Fitting a minibinder to the active-site face of thioredoxin

The surface around thioredoxin's active site asks a binder to cover an exposed tryptophan, a proline and a methionine while also accommodating nearby charges and backbone groups that would otherwise hydrogen-bond to water. The target here is a bacterial thioredoxin from the Terrabacteria group, and the binder has 76 residues. None of the binders described has been made or assayed, and all structures and binding effects are computed.

Target sequence: MSKLDITSFEDFKEKIAGNETVLVDFYAVWCGPCKMTAPIIEEIAAEAQDFKVYKVDVDNVPDAAVAYGVSSIPTIISFKGGKEHARHIGYGDKNTLLALLK

Starting binder: DEELIEEILGRPDPDDFAYVVQEAEGYVDVIESVRRSEDDPSKFRVTQVTEFDDGDEPVFVMELTRDQLERLLRAN

Co-folded model of the target and the binder:
């Protein structure tokens, strides 16, 4: 379990609710392409200055995936002001995922 | 799906198998092998390949519970 993992729907709602931009990686342990996304998300998180990065295991926090209509994984969603700003469905390289913040 | 897992396990050659899990922009996810785990008989050793349009084919060998394998098979 990564230190970025959100472990409850209540915590998920709290984490996305602020004024900061939040990037969330929706994943599952049985998802091969999610394993390629994971190191990219960790790298982005390590370099983040003006935004926050979290991960949601859709098996552990299904309500978060349902709330945002995540039906395919990986899906990476950016939130601004507590609202979805952009999303990428499927594997994407670092530049693709960083573009979600713009 | 329990019936699909039993069908896969009953195949004469477990390496002569391909199940498309997901078609996404620029890649396809395929399960190429499912076997019972030698280390934990309650789990399955699953080989998944991601086939990118540029020819890159990373391989993921995973140890999955039956529930996890069922979720993978139902992903698409």
């Amino acid at each position: 379990m990564s230190k970025l993992d959100i472990t409850s729907f209540e915590d998920f709602k709290e984490k996305i609710a602020g004024n900061e931009t939040v990037l969330v990686d929706f994943y599952a342990v049985w998802c091969g392409p999610c394993k390629m996304t994971a190191p990219i998300i960790e790298e982005i998180a390590a370099e983040a200055q003006d935004f926050k990065v979290y991960k949601v295991d859709v098996d552990n926090v299904p309500d978060a995936a349902v709330a945002y209509g995540v039906s395919s994984i990986p899906t990476i969603i950016s939130f601004k002001g507590g609202k979805e700003h952009a999303r990428h469905i499927g594997y994407g390289d670092k530049n693709t995922l960083l573009a979600l913040l713009k | 799906d329990e019936e699909l897992i039993e069908e896969i396990l009953g195949r004469p050659d477990p390496d002569d198998f391909a199940y498309v899990v997901q078609e996404a922009e620029g890649y396809v996810d395929v399960i190429e092998s499912v076997r019972r785990s030698e280390d934990d008989p309650s789990k399955f050793r699953v080989t998944q390949v991601t086939e990118f349009d540029d020819g890159d084919e990373p391989v993921f060998v995973m140890e999955l519970t039956r529930d996890q394998l069922e979720r993978l098979l139902r992903a698409n």

In the starting model, the binder's sheet lies across target G32, P33, K35 and M36, which are helical, and reaches the loop residues S72, G90 and Y91. Binder strand 4 and helix 2 gather around target W30, with D59 nearby. Every substitution is in the binder, and each variant is built from and compared with the working design, the best so far.

T50K with M62F appears to impair predicted binding severely. Originally, T50 in strand 3 rests on target M36, and M62 in strand 4 lies against target W30 and K35. The variant cannot be placed reliably on the target. A charge beside M36 or a rigid ring at 62 could be responsible.

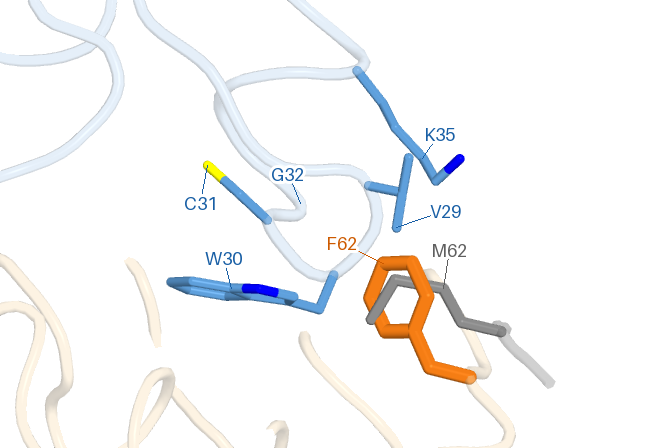
M62F near target W30, G32 and K35, with the old side chain gray, the new one orange and target residues blue. These views use one predicted model apiece and draw its polar contacts as dashes; some don't hold up in repeat predictions, and the text doesn't count them.

One would expect the T50V variant to bind more tightly than the working design. Valine keeps the contact with target M36 and adds P33. It has threonine's shape with a methyl in place of the hydroxyl, which probably suits these nonpolar neighbors. T50V is carried forward.

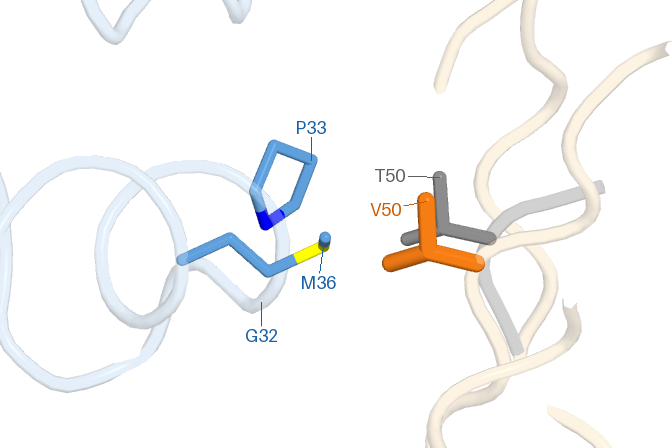
T50V with target G32, P33 and M36.

Next comes M62E, and the resulting binder is predicted to be about as tight as the working design. Glutamate gives up methionine's contact with target W30 but forms a salt bridge with K35, while binder Q48 gains a hydrogen bond to the W30 backbone. The polar gains may offset the lost packing. M62 stays.

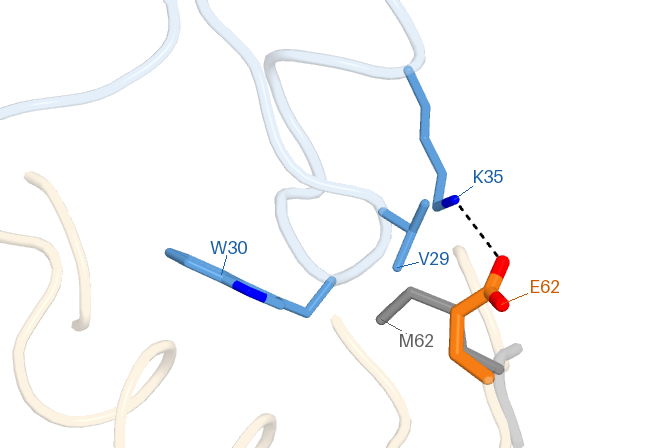
M62E with target V29, W30 and K35.

F52V and L72M, applied together, yield a looser binder in the model. In strand 3, phenylalanine spans target M36 and Y91, whereas valine reaches only M36. In helix 2, methionine touches target W30 as leucine does. Binder Q48 gains the bond to the W30 backbone, but Q22 loses its bond to target S72 and F60 leaves M36. Shortening residue 52 is a plausible cause, though L72M may contribute.

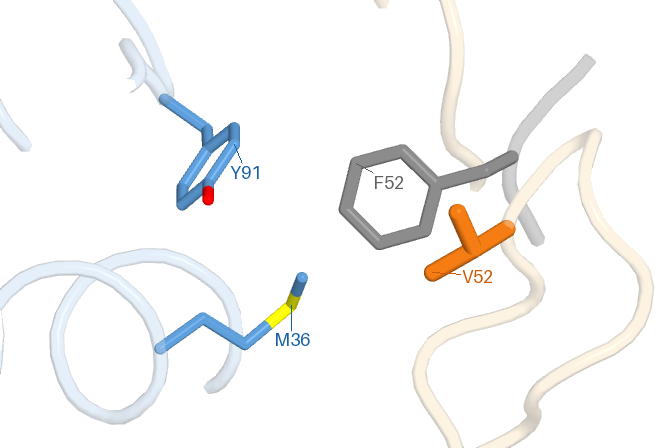
F52V with target M36 and Y91.

The A24L, D29A mutant should, by prediction, bind far more avidly than the working design. In strand 1, A24 has no stable partner, while leucine reaches target I89. In strand 2, alanine keeps aspartate's contact with target P33 without pressing a carboxylate against a nonpolar ring. Binder Q48 also bonds to the target W30 backbone. Added packing and removal of the charge could both help, and both substitutions are carried forward.

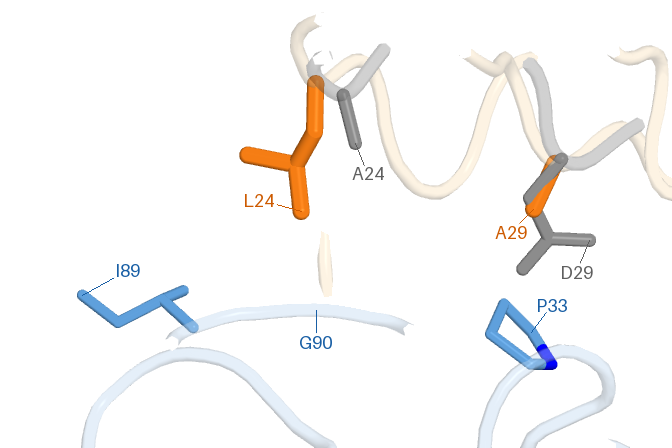
D29A and A24L with target P33, I89 and G90.

The computed verdict on A29I with Q68M is much poorer binding. Isoleucine still touches target P33, and methionine in helix 2 adds target V29 to glutamine's W30 contact. Elsewhere, binder L24 loses I89, V50 loses M36, and Q22 loses a bond that the working design makes to the target I73 backbone. The bulkier residue 29 may be lifting the sheet away.

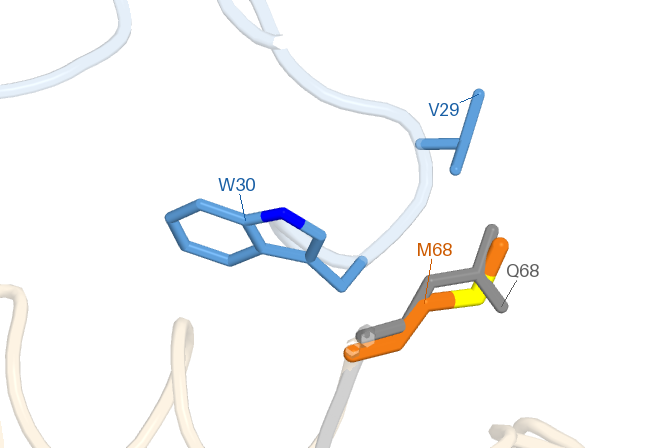
Q68M with target V29 and W30.

L64I with R71W appears to weaken modelled binding greatly. Isoleucine in strand 4 retains the contact with target W30. Tryptophan in helix 2 spreads over target W30, V58, S71, S72 and I73, but forfeits arginine's salt bridge to D59. Binder Q68 now hydrogen-bonds to D59, while A75 and Q48 lose their W30 interactions. The broader contact does not seem to repay these losses.

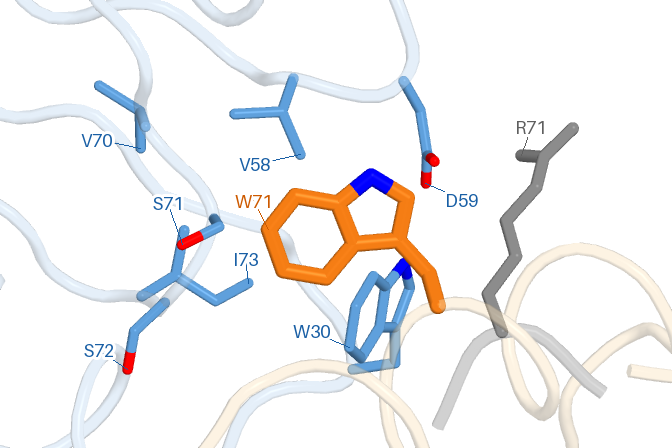
R71W with target W30, V58, D59, S71, S72 and I73.

The L24Q variant would be expected to bind about as tightly as the working design. Glutamine leaves target I89, lies against G90 and hydrogen-bonds to S72, while binder Q22 loses its own bond to that serine. Position 24 evidently has a polar alternative to packing on I89. L24 is retained.

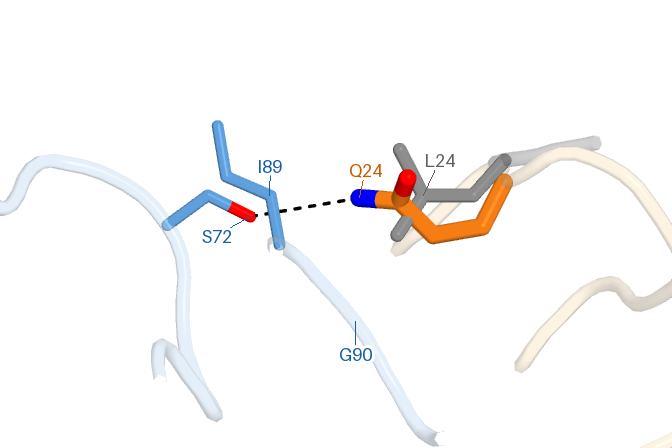
L24Q with target S72, I89 and G90.

With F52V and R71L under evaluation, the result is a far looser predicted binder. Valine has no lasting contact where phenylalanine meets target M36 and Y91. Leucine loses arginine's hold on target W30 and D59 and only grazes K35, M36 and P39. The binder has shifted, perhaps because both ends of the interface weaken at once.

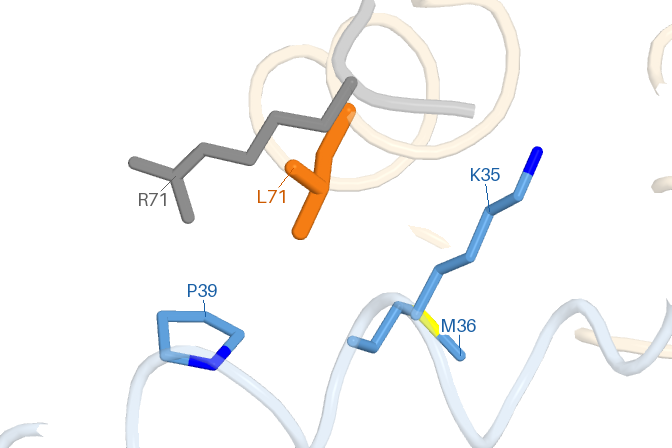
R71L with target K35, M36 and P39, the old binder overlaid on the new pose.

L24F and R71L together yield a much looser binder by calculation. Phenylalanine covers target G90 as well as I89, but binder Q22 loses its bond to target S72. Leucine at 71 stays on target W30 and cannot pair with D59. Every variant lacking this arginine has fared badly, which suggests the charge matters, although each carries a second substitution.

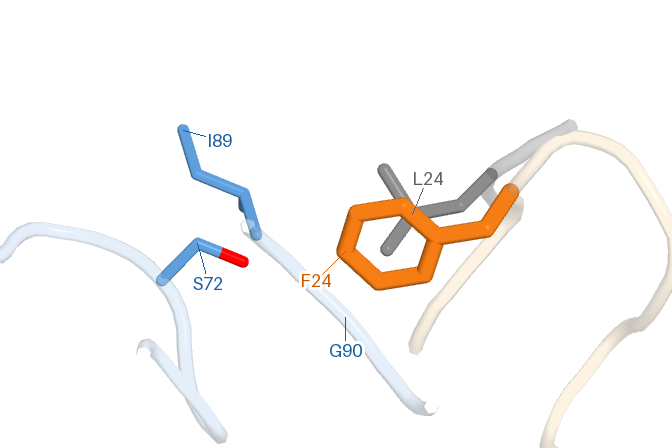
L24F with target S72, I89 and G90.

The V50W, L72K mutant is predicted to bind far less avidly than the working design. V50 fits against target G32, P33 and M36, and binder L72 against W30, but the variant has no dependable bound arrangement. An indole probably overfills the space at 50, and lysine brings a charge to a nonpolar contact.

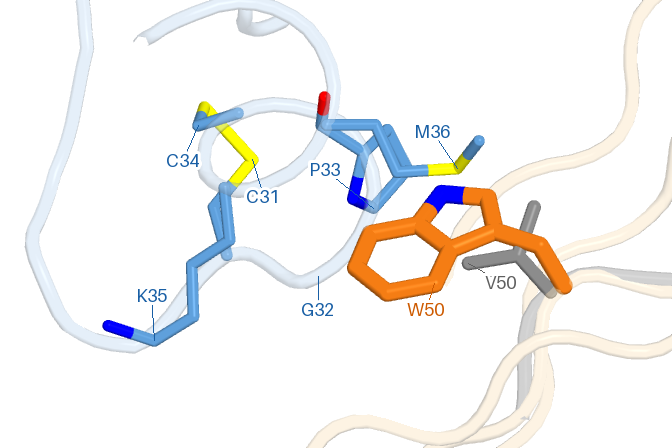
V50W with target residues C31 through M36, the variant overlaid on the earlier design's pose.

For L72F, the prediction comes down to much poorer binding. Both side chains touch target W30, so the contacts do not explain the drop. The larger, flat ring may fit badly between binder helix 2 and the tryptophan.

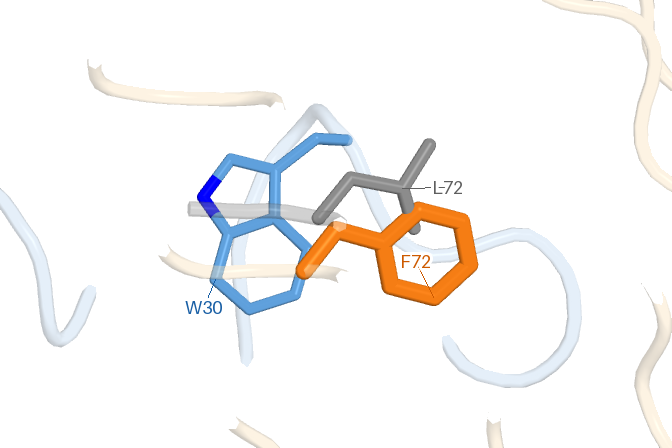
L72F with target W30.

Q48M appears to cut predicted binding sharply. From strand 3, glutamine hydrogen-bonds to the backbone of target W30 and G32, whereas methionine merely brushes W30, G32 and P33. The two are similar in size, so the loss most likely reflects the missing amide, which leaves target backbone groups without a partner.

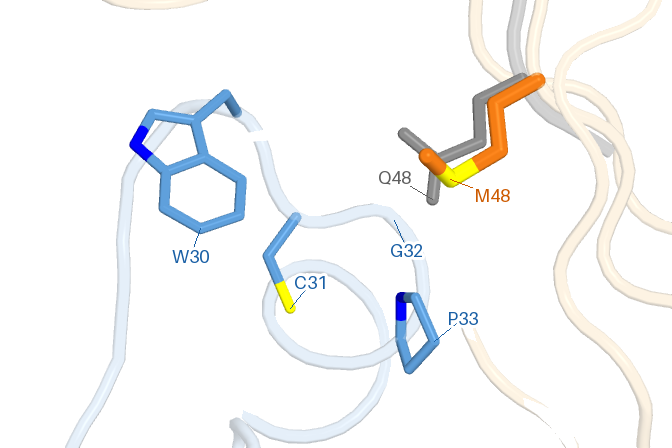
Q48M with target W30, C31, G32 and P33.

One would expect the Y27I, P58L variant to bind far more weakly than the working design. Tyrosine in strand 2 lies against target P33, G90 and Y91 and hydrogen-bonds to the Y91 backbone; isoleucine keeps only P33. Binder F52 also loses Y91. Leucine in strand 4 touches target M36 as proline does, so the lost hold on the Y91 loop is the likelier explanation.

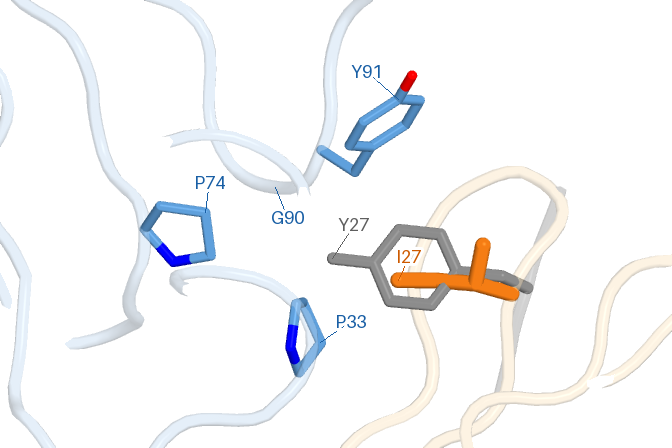
Y27I with target P33, P74, G90 and Y91.

The pair evaluated next is Q22V with M62Y, and the modelled binder is far looser than the working design. Valine in strand 1 cannot reproduce glutamine's hydrogen bonds to target S72 and the I73 backbone, and tyrosine puts a ring where methionine meets target W30 and K35. No credible complex emerges. The same is true of the earlier variant with an aromatic at 62, but neither isolates that position.

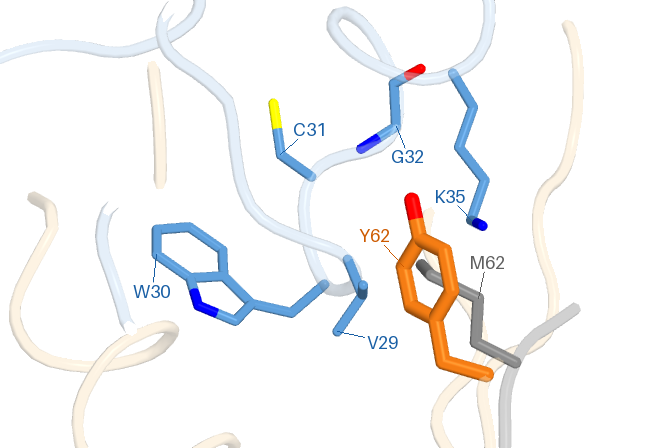
M62Y with target W30, G32 and K35.

L24F and L64E, applied to this binder, yield much weaker predicted binding. Phenylalanine again adds target G90 to the I89 contact, and binder Q22 again loses target S72. Glutamate stays against target W30, setting a carboxylate where leucine offers hydrocarbon. Either substitution could be costly.

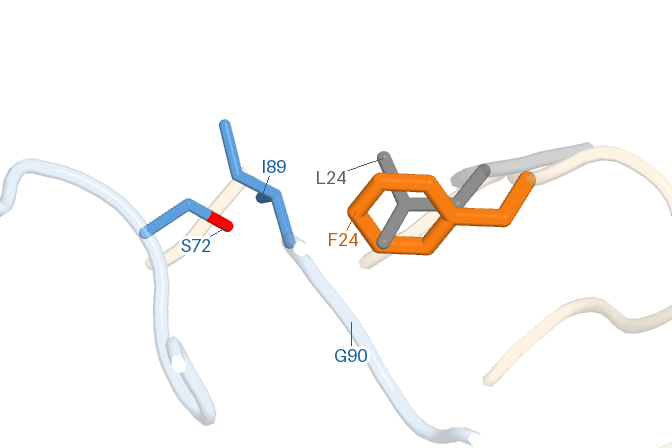
L24F with target S72, I89 and G90.

The F52M, P58E mutant is computed to bind more avidly than the working design. Methionine still spans target M36 and Y91, as valine does not, and glutamate keeps proline's contact with M36. Unchanged partners leave the gain unexplained, though a flexible methionine may fit more closely, or the strand may settle better without proline. Both substitutions are carried forward.

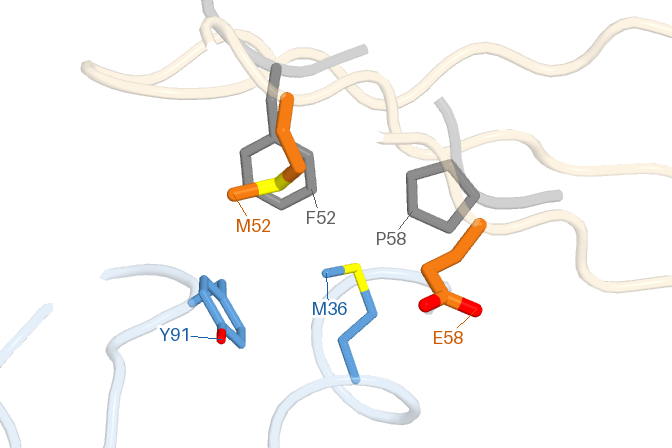
F52M and P58E with target M36 and Y91.

The predicted upshot of M62A is poorer binding. Alanine loses target W30 and scarcely reaches K35. Glutamate also loses W30 yet holds level, so this position seems to need a side chain long enough to engage the target, through either packing or charge. M62 stays.

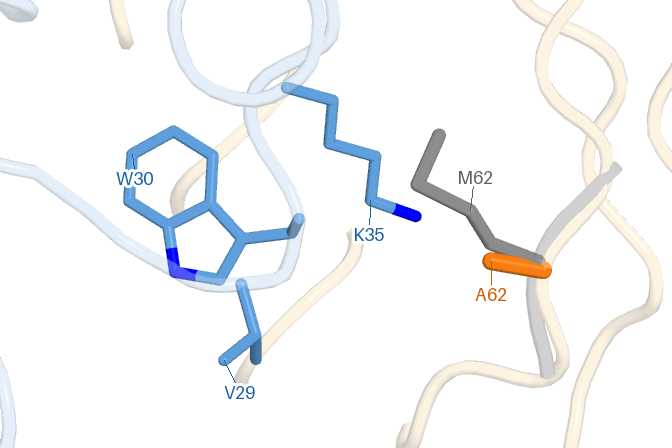
M62A with target V29, W30 and K35.

The best design overall carries A24L, D29A, T50V, F52M and P58E. Its interface is modelled with confidence, and it is predicted to bind far better than the starting binder.

Final binder: DEELIEEILGRPDPDDFAYVVQELEGYVAVIESVRRSEDDPSKFRVTQVVEMDDGDEEVFVMELTRDQLERLLRAN

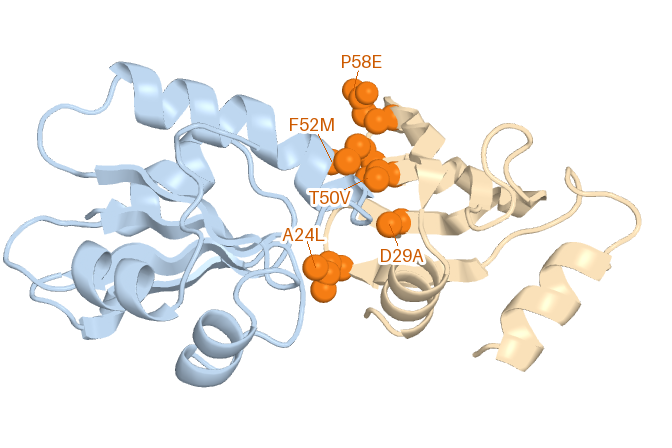
The final complex, with the target pale blue, the binder pale orange and side chains that differ from the start as orange spheres.

The predictions favor compact, nonpolar side chains over target P33 and M36: alanine at binder 29 and valine at 50, alongside F60 and a residue at 52 long enough to reach Y91. The best model has methionine at 52, paired with glutamate at 58. Around target W30, the predictions favor leucine at 64 and 72, with methionine or a K35-pairing glutamate at 62. Position 24 accepts leucine against target I89 or glutamine bonded to S72.

Polar anchors complete the predicted interface. The clearest is binder Q48 on the backbone of target W30 and G32. Binder R71 pairing with D59, Y27 bonding to the Y91 backbone and Q22 bonding to S72 and I73 also look worth keeping, though they are changed only alongside other positions. The models argue against removing the amide at 48, shortening 62 to alanine or putting phenylalanine at 72. Less certainly, they disfavor aromatics at 24, 50 and 62, added bulk at 29, valine at 52, and charges at 50, 64 or 72. On this surface, touching more target residues does not by itself improve predicted binding.